Mutating a minibinder against human translationally-controlled tumor protein

The target is human translationally-controlled tumor protein: MIIYRDLISHDEMFSDIYKIREIADGLCLEVEGKMVSRTEGNIDDSLIGGNASAEGPEGEGTESTVITGVDIVMNHHLQETSFTKEAYKKYIKDYMKSIKGKLEEQRPERVKPFMTGAAEQIKHILANFKNYQFFIGENMNPDGMVALLDYREDGVTPYMIFFKDGLEMEKC

The starting minibinder is: SFSAAEIAAILAILKLVIRFFFRQIQELERSGDDSEGAREMAEFYQRMLRMFLRMYHAFRQELRNQ

This is the structural model for those sequences.
Amino acid sequence: MIIYRDLISHDEMFSDIYKIREIADGLCLEVEGKMVSRTEGNIDDSLIGGNASAEGPEGEGTESTVITGVDIVMNHHLQETSFTKEAYKKYIKDYMKSIKGKLEEQRPERVKPFMTGAAEQIKHILANFKNYQFFIGENMNPDGMVALLDYREDGVTPYMIFFKDGLEMEKC
Amino acid sequence: SFSAAEIAAILAILKLVIRFFFRQIQELERSGDDSEGAREMAEFYQRMLRMFLRMYHAFRQELRNQ
Repeated sequence: MIIYRDLISHDEMFSDIYKIREIADGLCLEVEGKMVSRTEGNIDDSLIGGNASAEGPEGEGTESTVITGVDIVMNHHLQETSFTKEAYKKYIKDYMKSIKGKLEEQRPERVKPFMTGAAEQIKHILANFKNYQFFIGENMNPDGMVALLDYREDGVTPYMIFFKDGLEMEKC
Repeated sequence: SFSAAEIAAILAILKLVIRFFFRQIQELERSGDDSEGAREMAEFYQRMLRMFLRMYHAFRQELRNQ
């Protein structure tokens, strides 16, 4: 099994159990998920962002709650966050610098393709900004990767987009 | 210095604070309000969200080191 970790935060983002394809000339990985429902007891930790705006009952003790969401997000404890378009522009500029620095040390041949491809992908992201939900790793490192969530044309099949050069693979 | 139980309580509170600012940013984006006041408010919420994310991450690392 392969675990894909954020190169900056080391948080687990997803694994090879999903349908994964390369997009944007190998710059990004598109990971297809599915909507799932789970029964959760003591769901206090599930109240921050994430799959649902669902607010479970508080103070009810041991009663179970059904949580519906994207399997990728639930399996890897990804945390939903928000951006204004302006805040995303600031974030992504710093993120690209961080990945560039890592690539310069580890895979210098990737620097130019990454910086060129990322500029094009960022234009696409900004043009479609309102379509995306944004997720970070379990430990909420604000300097780490921000994964994008969107849905296929059927409106029910979720997929997530990750920068491939911002991931490290761990064989388990 | 905080105990593991105290850190867990702080993390729980920080999750609620983070969710509050996350929701405020979402609502401003959904409203489509482009006024200068709305932009200043969104910038403030974004700074607060980022600050609380850093605090959460720092306490999460402290808990792991115990």

Every structure and outcome here comes from computational prediction, with nothing measured in an assay.

The first step, binder arginine 19 to phenylalanine, is predicted to be very unfavorable for binding. From helix 1, the arginine hydrogen bonds to the backbone of target Gly49. A phenyl ring cannot do that, and the mutant has no reliable placement on the target. The starting design remains the incumbent.

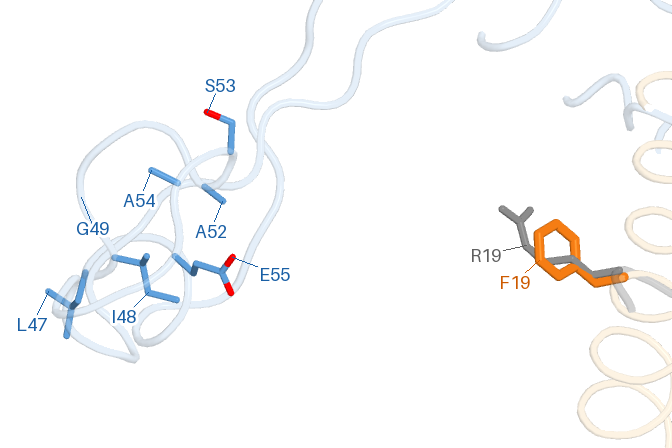
Arginine 19 to phenylalanine near target Gly49 and Ser53, with the old side chain gray, the new one orange and target residues blue. Here and below, any dashes link polar atoms that lie close in one sampled model; the text counts only contacts that most of the models share.

Histidine 57 to alanine, in helix 2, strengthens predicted binding. The histidine rests against target Asn139 and Asn141, whereas alanine only grazes that loop. Less contact does better, so the ring may have been crowding the loop. This design becomes the incumbent.

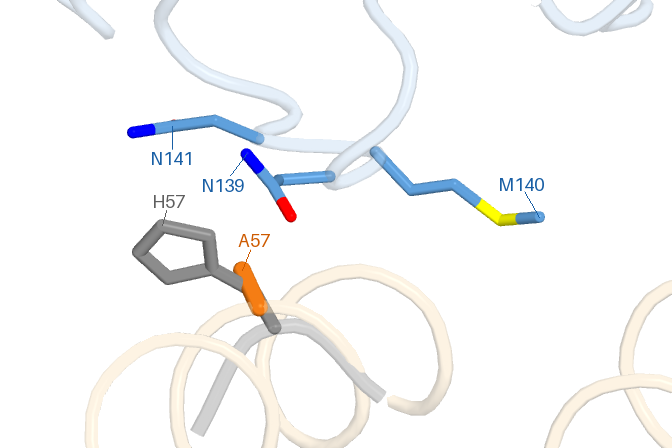
Histidine 57 to alanine, with target Asn139, Met140 and Asn141.

Next comes glutamine 46 to leucine, which badly hurts modelled binding and is dropped. This helix 2 glutamine hydrogen bonds to the backbone of target Ser82 and Thr84 and lies against Ala87. Leucine has no amide to satisfy those backbone groups, which probably explains why no convincing complex emerges.

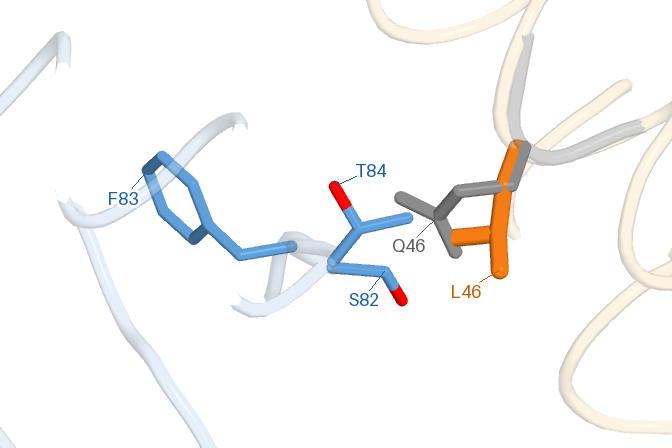
Glutamine 46 to leucine by target Ser82, Phe83 and Thr84, with the old binder laid onto the new pose.

Isoleucine 25 to glutamine together with leucine 53 to asparagine is computed to be unfavorable. Binder Ile25 leans on target Ser82, and binder Leu53 on target Met140 and Pro142. The mutant docks differently, its Gln25 without a steady partner and its Asn53 against target Asn141. Losing hydrophobic contact on both helices may be responsible, but the mutations cannot be judged separately. Neither is kept.

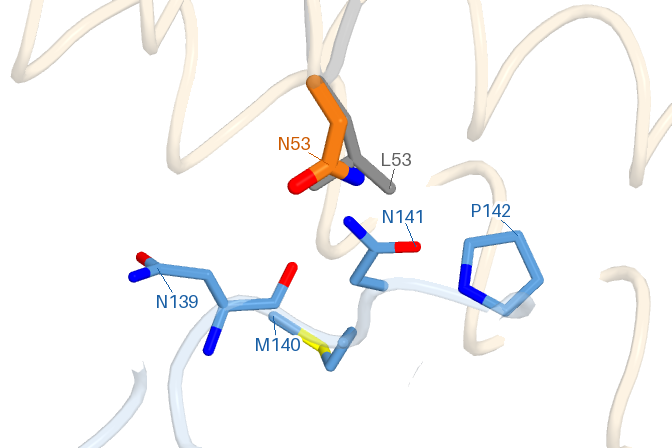
Leucine 53 to asparagine by target Met140, Asn141 and Pro142, with the old binder laid onto the new pose.

Isoleucine 18 to methionine sharply weakens predicted binding, and the incumbent stands. The isoleucine, on helix 1, sits against target Met140; with methionine the binding mode becomes uncertain. Both residues are hydrophobic, so the compact, branched shape is perhaps what matters.

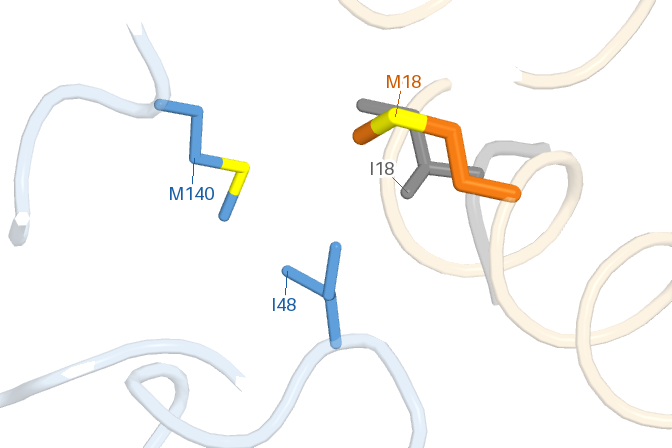
Isoleucine 18 to methionine, with target Ile48 and Met140.

The following step tests alanine 57 to tyrosine, which probably hurts modelled binding. Tyrosine restores packing against target Asn139 and Asn141 and hydrogen bonds to the latter. However, binder Ile18 loses target Met140, and binder Tyr56 and Arg60 stop packing against target Asn139. As with histidine, a ring here may keep the rest of the interface from settling. Alanine stays.

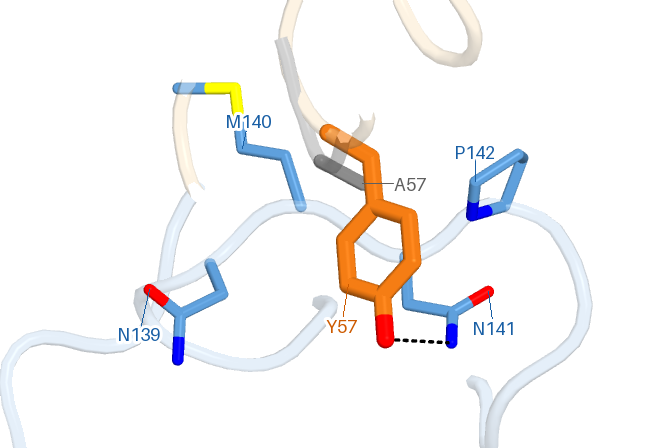
Alanine 57 to tyrosine, with the target loop from Asn139 to Pro142.

Arginine 19 to valine is predicted to be neutral and is not adopted. In the incumbent the arginine has no persistent contact, and valine just brushes target Gly49. Binder Lys15, Leu16 and Arg23 pick up target Gln79, Ser46 and Ile48 respectively, while binder Phe22 loses packing against target Ser82. Since arginine is dispensable here, phenylalanine's earlier cost may reflect its bulk more than a lost hydrogen bond.

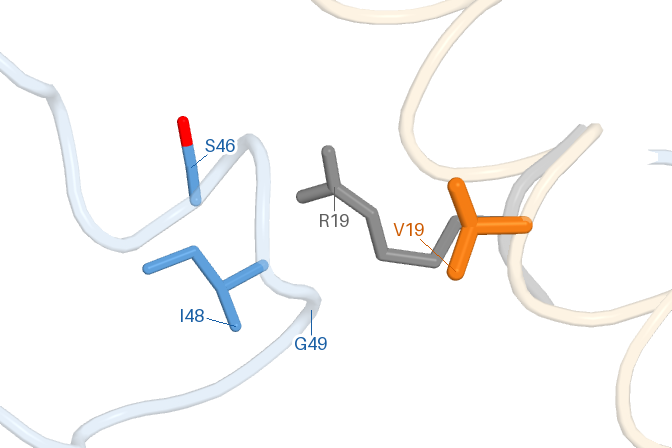
Arginine 19 to valine, with target Ser46, Ile48 and Gly49.

Glutamine 26 to histidine greatly weakens computed binding and is discarded. This helix 1 glutamine only skims target Glu80 and Ser82, yet with histidine the binder cannot be placed with confidence. Such light contacts do not explain so large a loss.

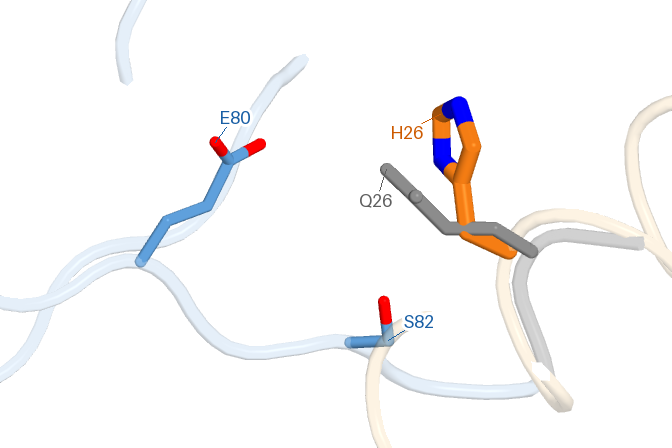
Glutamine 26 to histidine, with target Glu80 and Ser82.

Phenylalanine 52 to tyrosine is then tried with leucine 53 to glutamine, and the pair greatly helps predicted binding. Neither ring at binder position 52 makes lasting contact with the target. Binder Gln53 gives up leucine's contact with target Pro142, but keeps Met140 and adds a hydrogen bond to Thr81. Being a methylene longer than the asparagine tried earlier, glutamine may be able to bridge the two target loops. The credit still belongs to the pair, and both enter the incumbent.

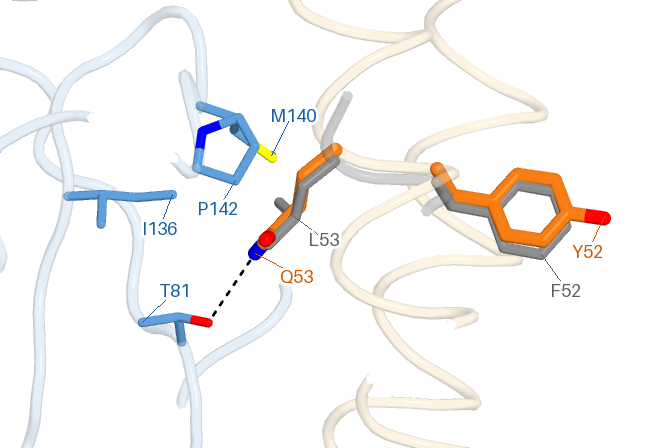
Leucine 53 to glutamine and phenylalanine 52 to tyrosine, with target Thr81, Ile136, Met140 and Pro142.

Arginine 50 to leucine comes out neutral for modelled binding. The helix 2 arginine lies on target Pro142, hydrogen bonds to its backbone and forms a salt bridge with Asp143. Leucine keeps only the packing; binder Phe22 also loses its backbone hydrogen bond to target Ser82, and binder Glu29 leaves target Thr84. The arginine's polar contacts may do little more than repay the cost of shedding water. The incumbent is unchanged.

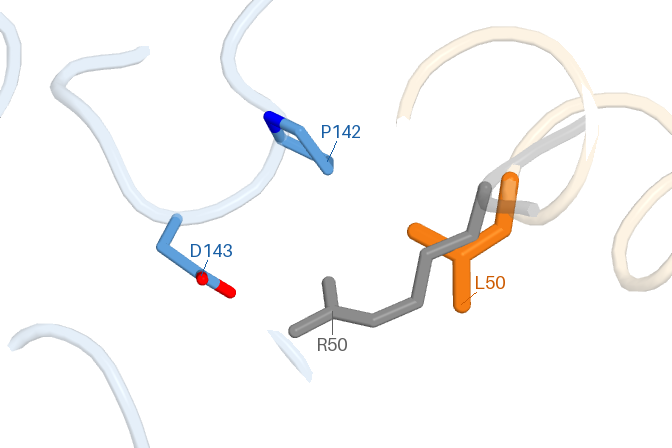
Arginine 50 to leucine, with target Pro142 and Asp143.

Arginine 60 to lysine leaves predicted binding about the same and is not retained. Further along helix 2, the arginine lies against target Glu138 and Asn139, with a salt bridge to the first and a hydrogen bond to the second. Lysine keeps the charge but hardly reaches either. New packing of binder Arg19 on target Leu47 and binder Arg50 on target Phe83 may compensate.

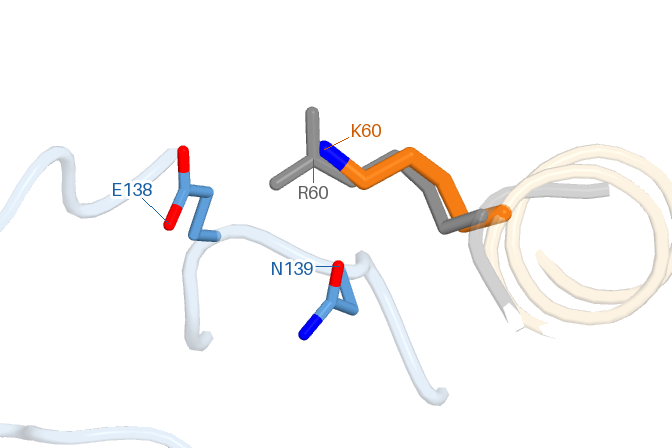
Arginine 60 to lysine, with target Glu138 and Asn139.

The next mutation is phenylalanine 22 to valine, which slightly helps computed binding. The ring spreads from helix 1 across target Ile48, Gly49, Glu80, Thr81 and Ser82. Valine covers only Glu80 and Thr81, preserving the backbone hydrogen bond to Ser82. Binder Gln26, a turn away, now hydrogen bonds to target Glu80 and settles against Ser82, suggesting that the smaller residue lets it approach. Val22 joins the incumbent.

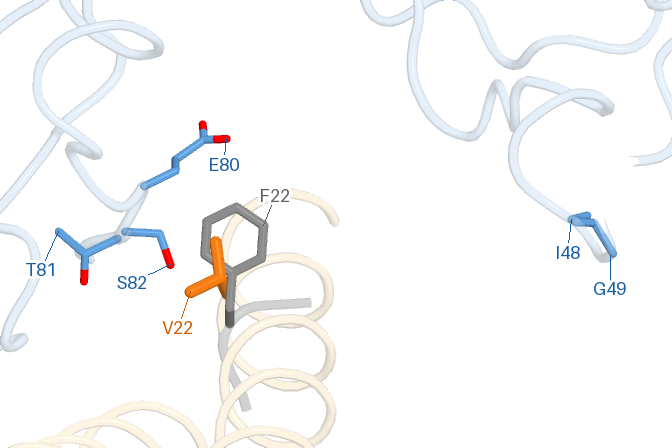
Phenylalanine 22 to valine, with target Ile48, Gly49 and Glu80 through Ser82.

Glutamate 29 to isoleucine is neutral in the prediction, so glutamate stays. It rests on target Thr84, whereas isoleucine makes only glancing contact there and at Phe83. Along helix 1, Ile25 and Gln26 lose packing against target Phe83 and Ser82, while binder Arg19 and Arg23 gain hydrogen bonds to the backbone of target Asp45 and Ile48. These shifts seem to cancel.

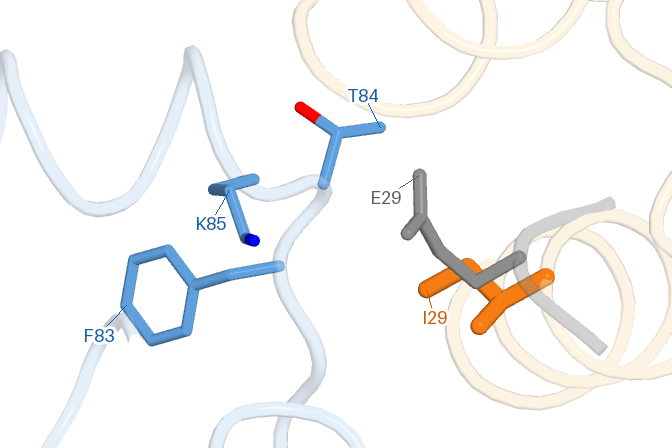
Glutamate 29 to isoleucine, with target Phe83, Thr84 and Lys85.

Arginine 64 to aspartate leaves modelled binding essentially unchanged and is set aside. Near the end of helix 2, the arginine hydrogen bonds to target Asn139, which the short aspartate scarcely meets. Binder Lys15 gains hydrogen bonds to the backbone of target Ser46 and Leu47, possibly offsetting the loss.

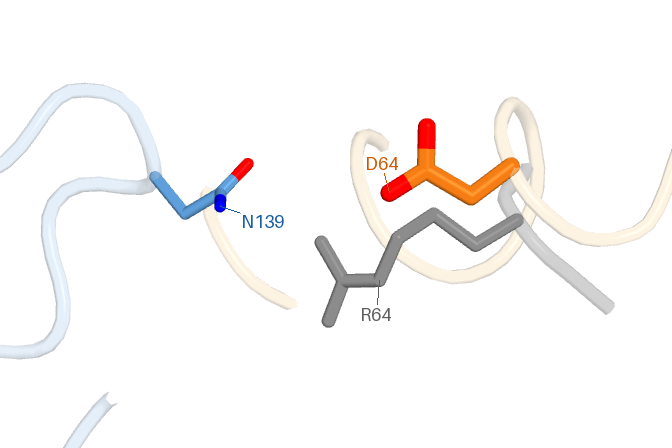
Arginine 64 to aspartate, with target Asn139.

Tyrosine 56 to isoleucine is predicted to be strongly unfavorable and is rejected. The helix 2 tyrosine covers target Asn139 and Met140, while isoleucine reaches only Met140. Binder Lys15, Glu29 and Arg60 also lose packing against target Met140, Thr84 and Glu138 respectively. A new salt bridge from binder Arg23 to target Glu80, and contact between binder Glu29 and target Phe129, do not make up for it. The broad ring may help seat both helices.

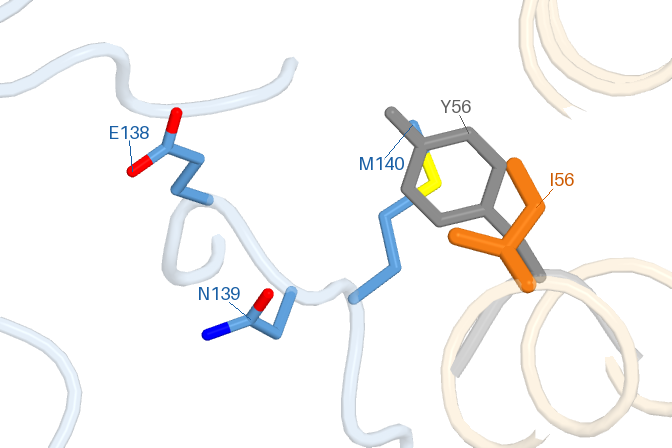
Tyrosine 56 to isoleucine, with target Glu138, Asn139 and Met140.

The best design overall carries Val22, Tyr52, Gln53 and Ala57, and is predicted to bind far better than the start, with a confidently modelled interface: SFSAAEIAAILAILKLVIRFFVRQIQELERSGDDSEGAREMAEFYQRMLRMYQRMYAAFRQELRNQ

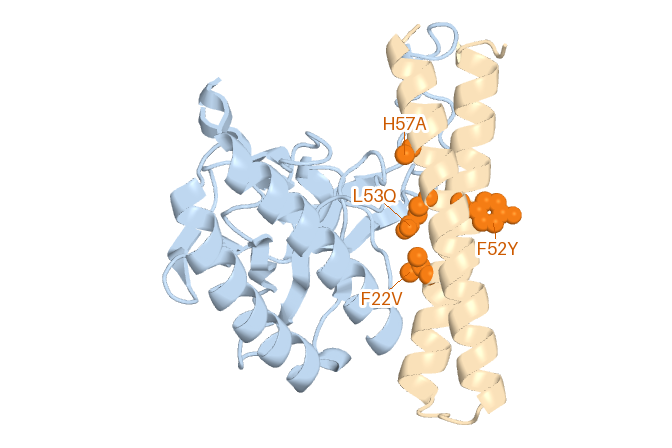
The final complex, with the target pale blue, the binder pale orange and side chains that differ from the start as orange spheres.

The predictions favor a binder that holds two target loops together, Gln79 to Thr84 and Glu138 to Asp143. Against the first, they favor a hydrogen-bonding amide at binder position 46 and, slightly, a compact hydrophobic residue at 22, alongside glutamine at 26. Around target Met140, they favor branched isoleucine at binder position 18, aromatic tyrosine at 56 and a small residue at 57. Binder Gln53 touches both loops, though its benefit is seen only together with Tyr52.

The binder's charged residues at 19, 29, 50, 60 and 64 each tolerate a replacement, even where a salt bridge is lost. The changes to avoid, on these predictions, are phenylalanine at 19, histidine at 26, methionine at 18, leucine at 46, isoleucine at 56, glutamine at 25 paired with asparagine at 53, and probably a ring at 57.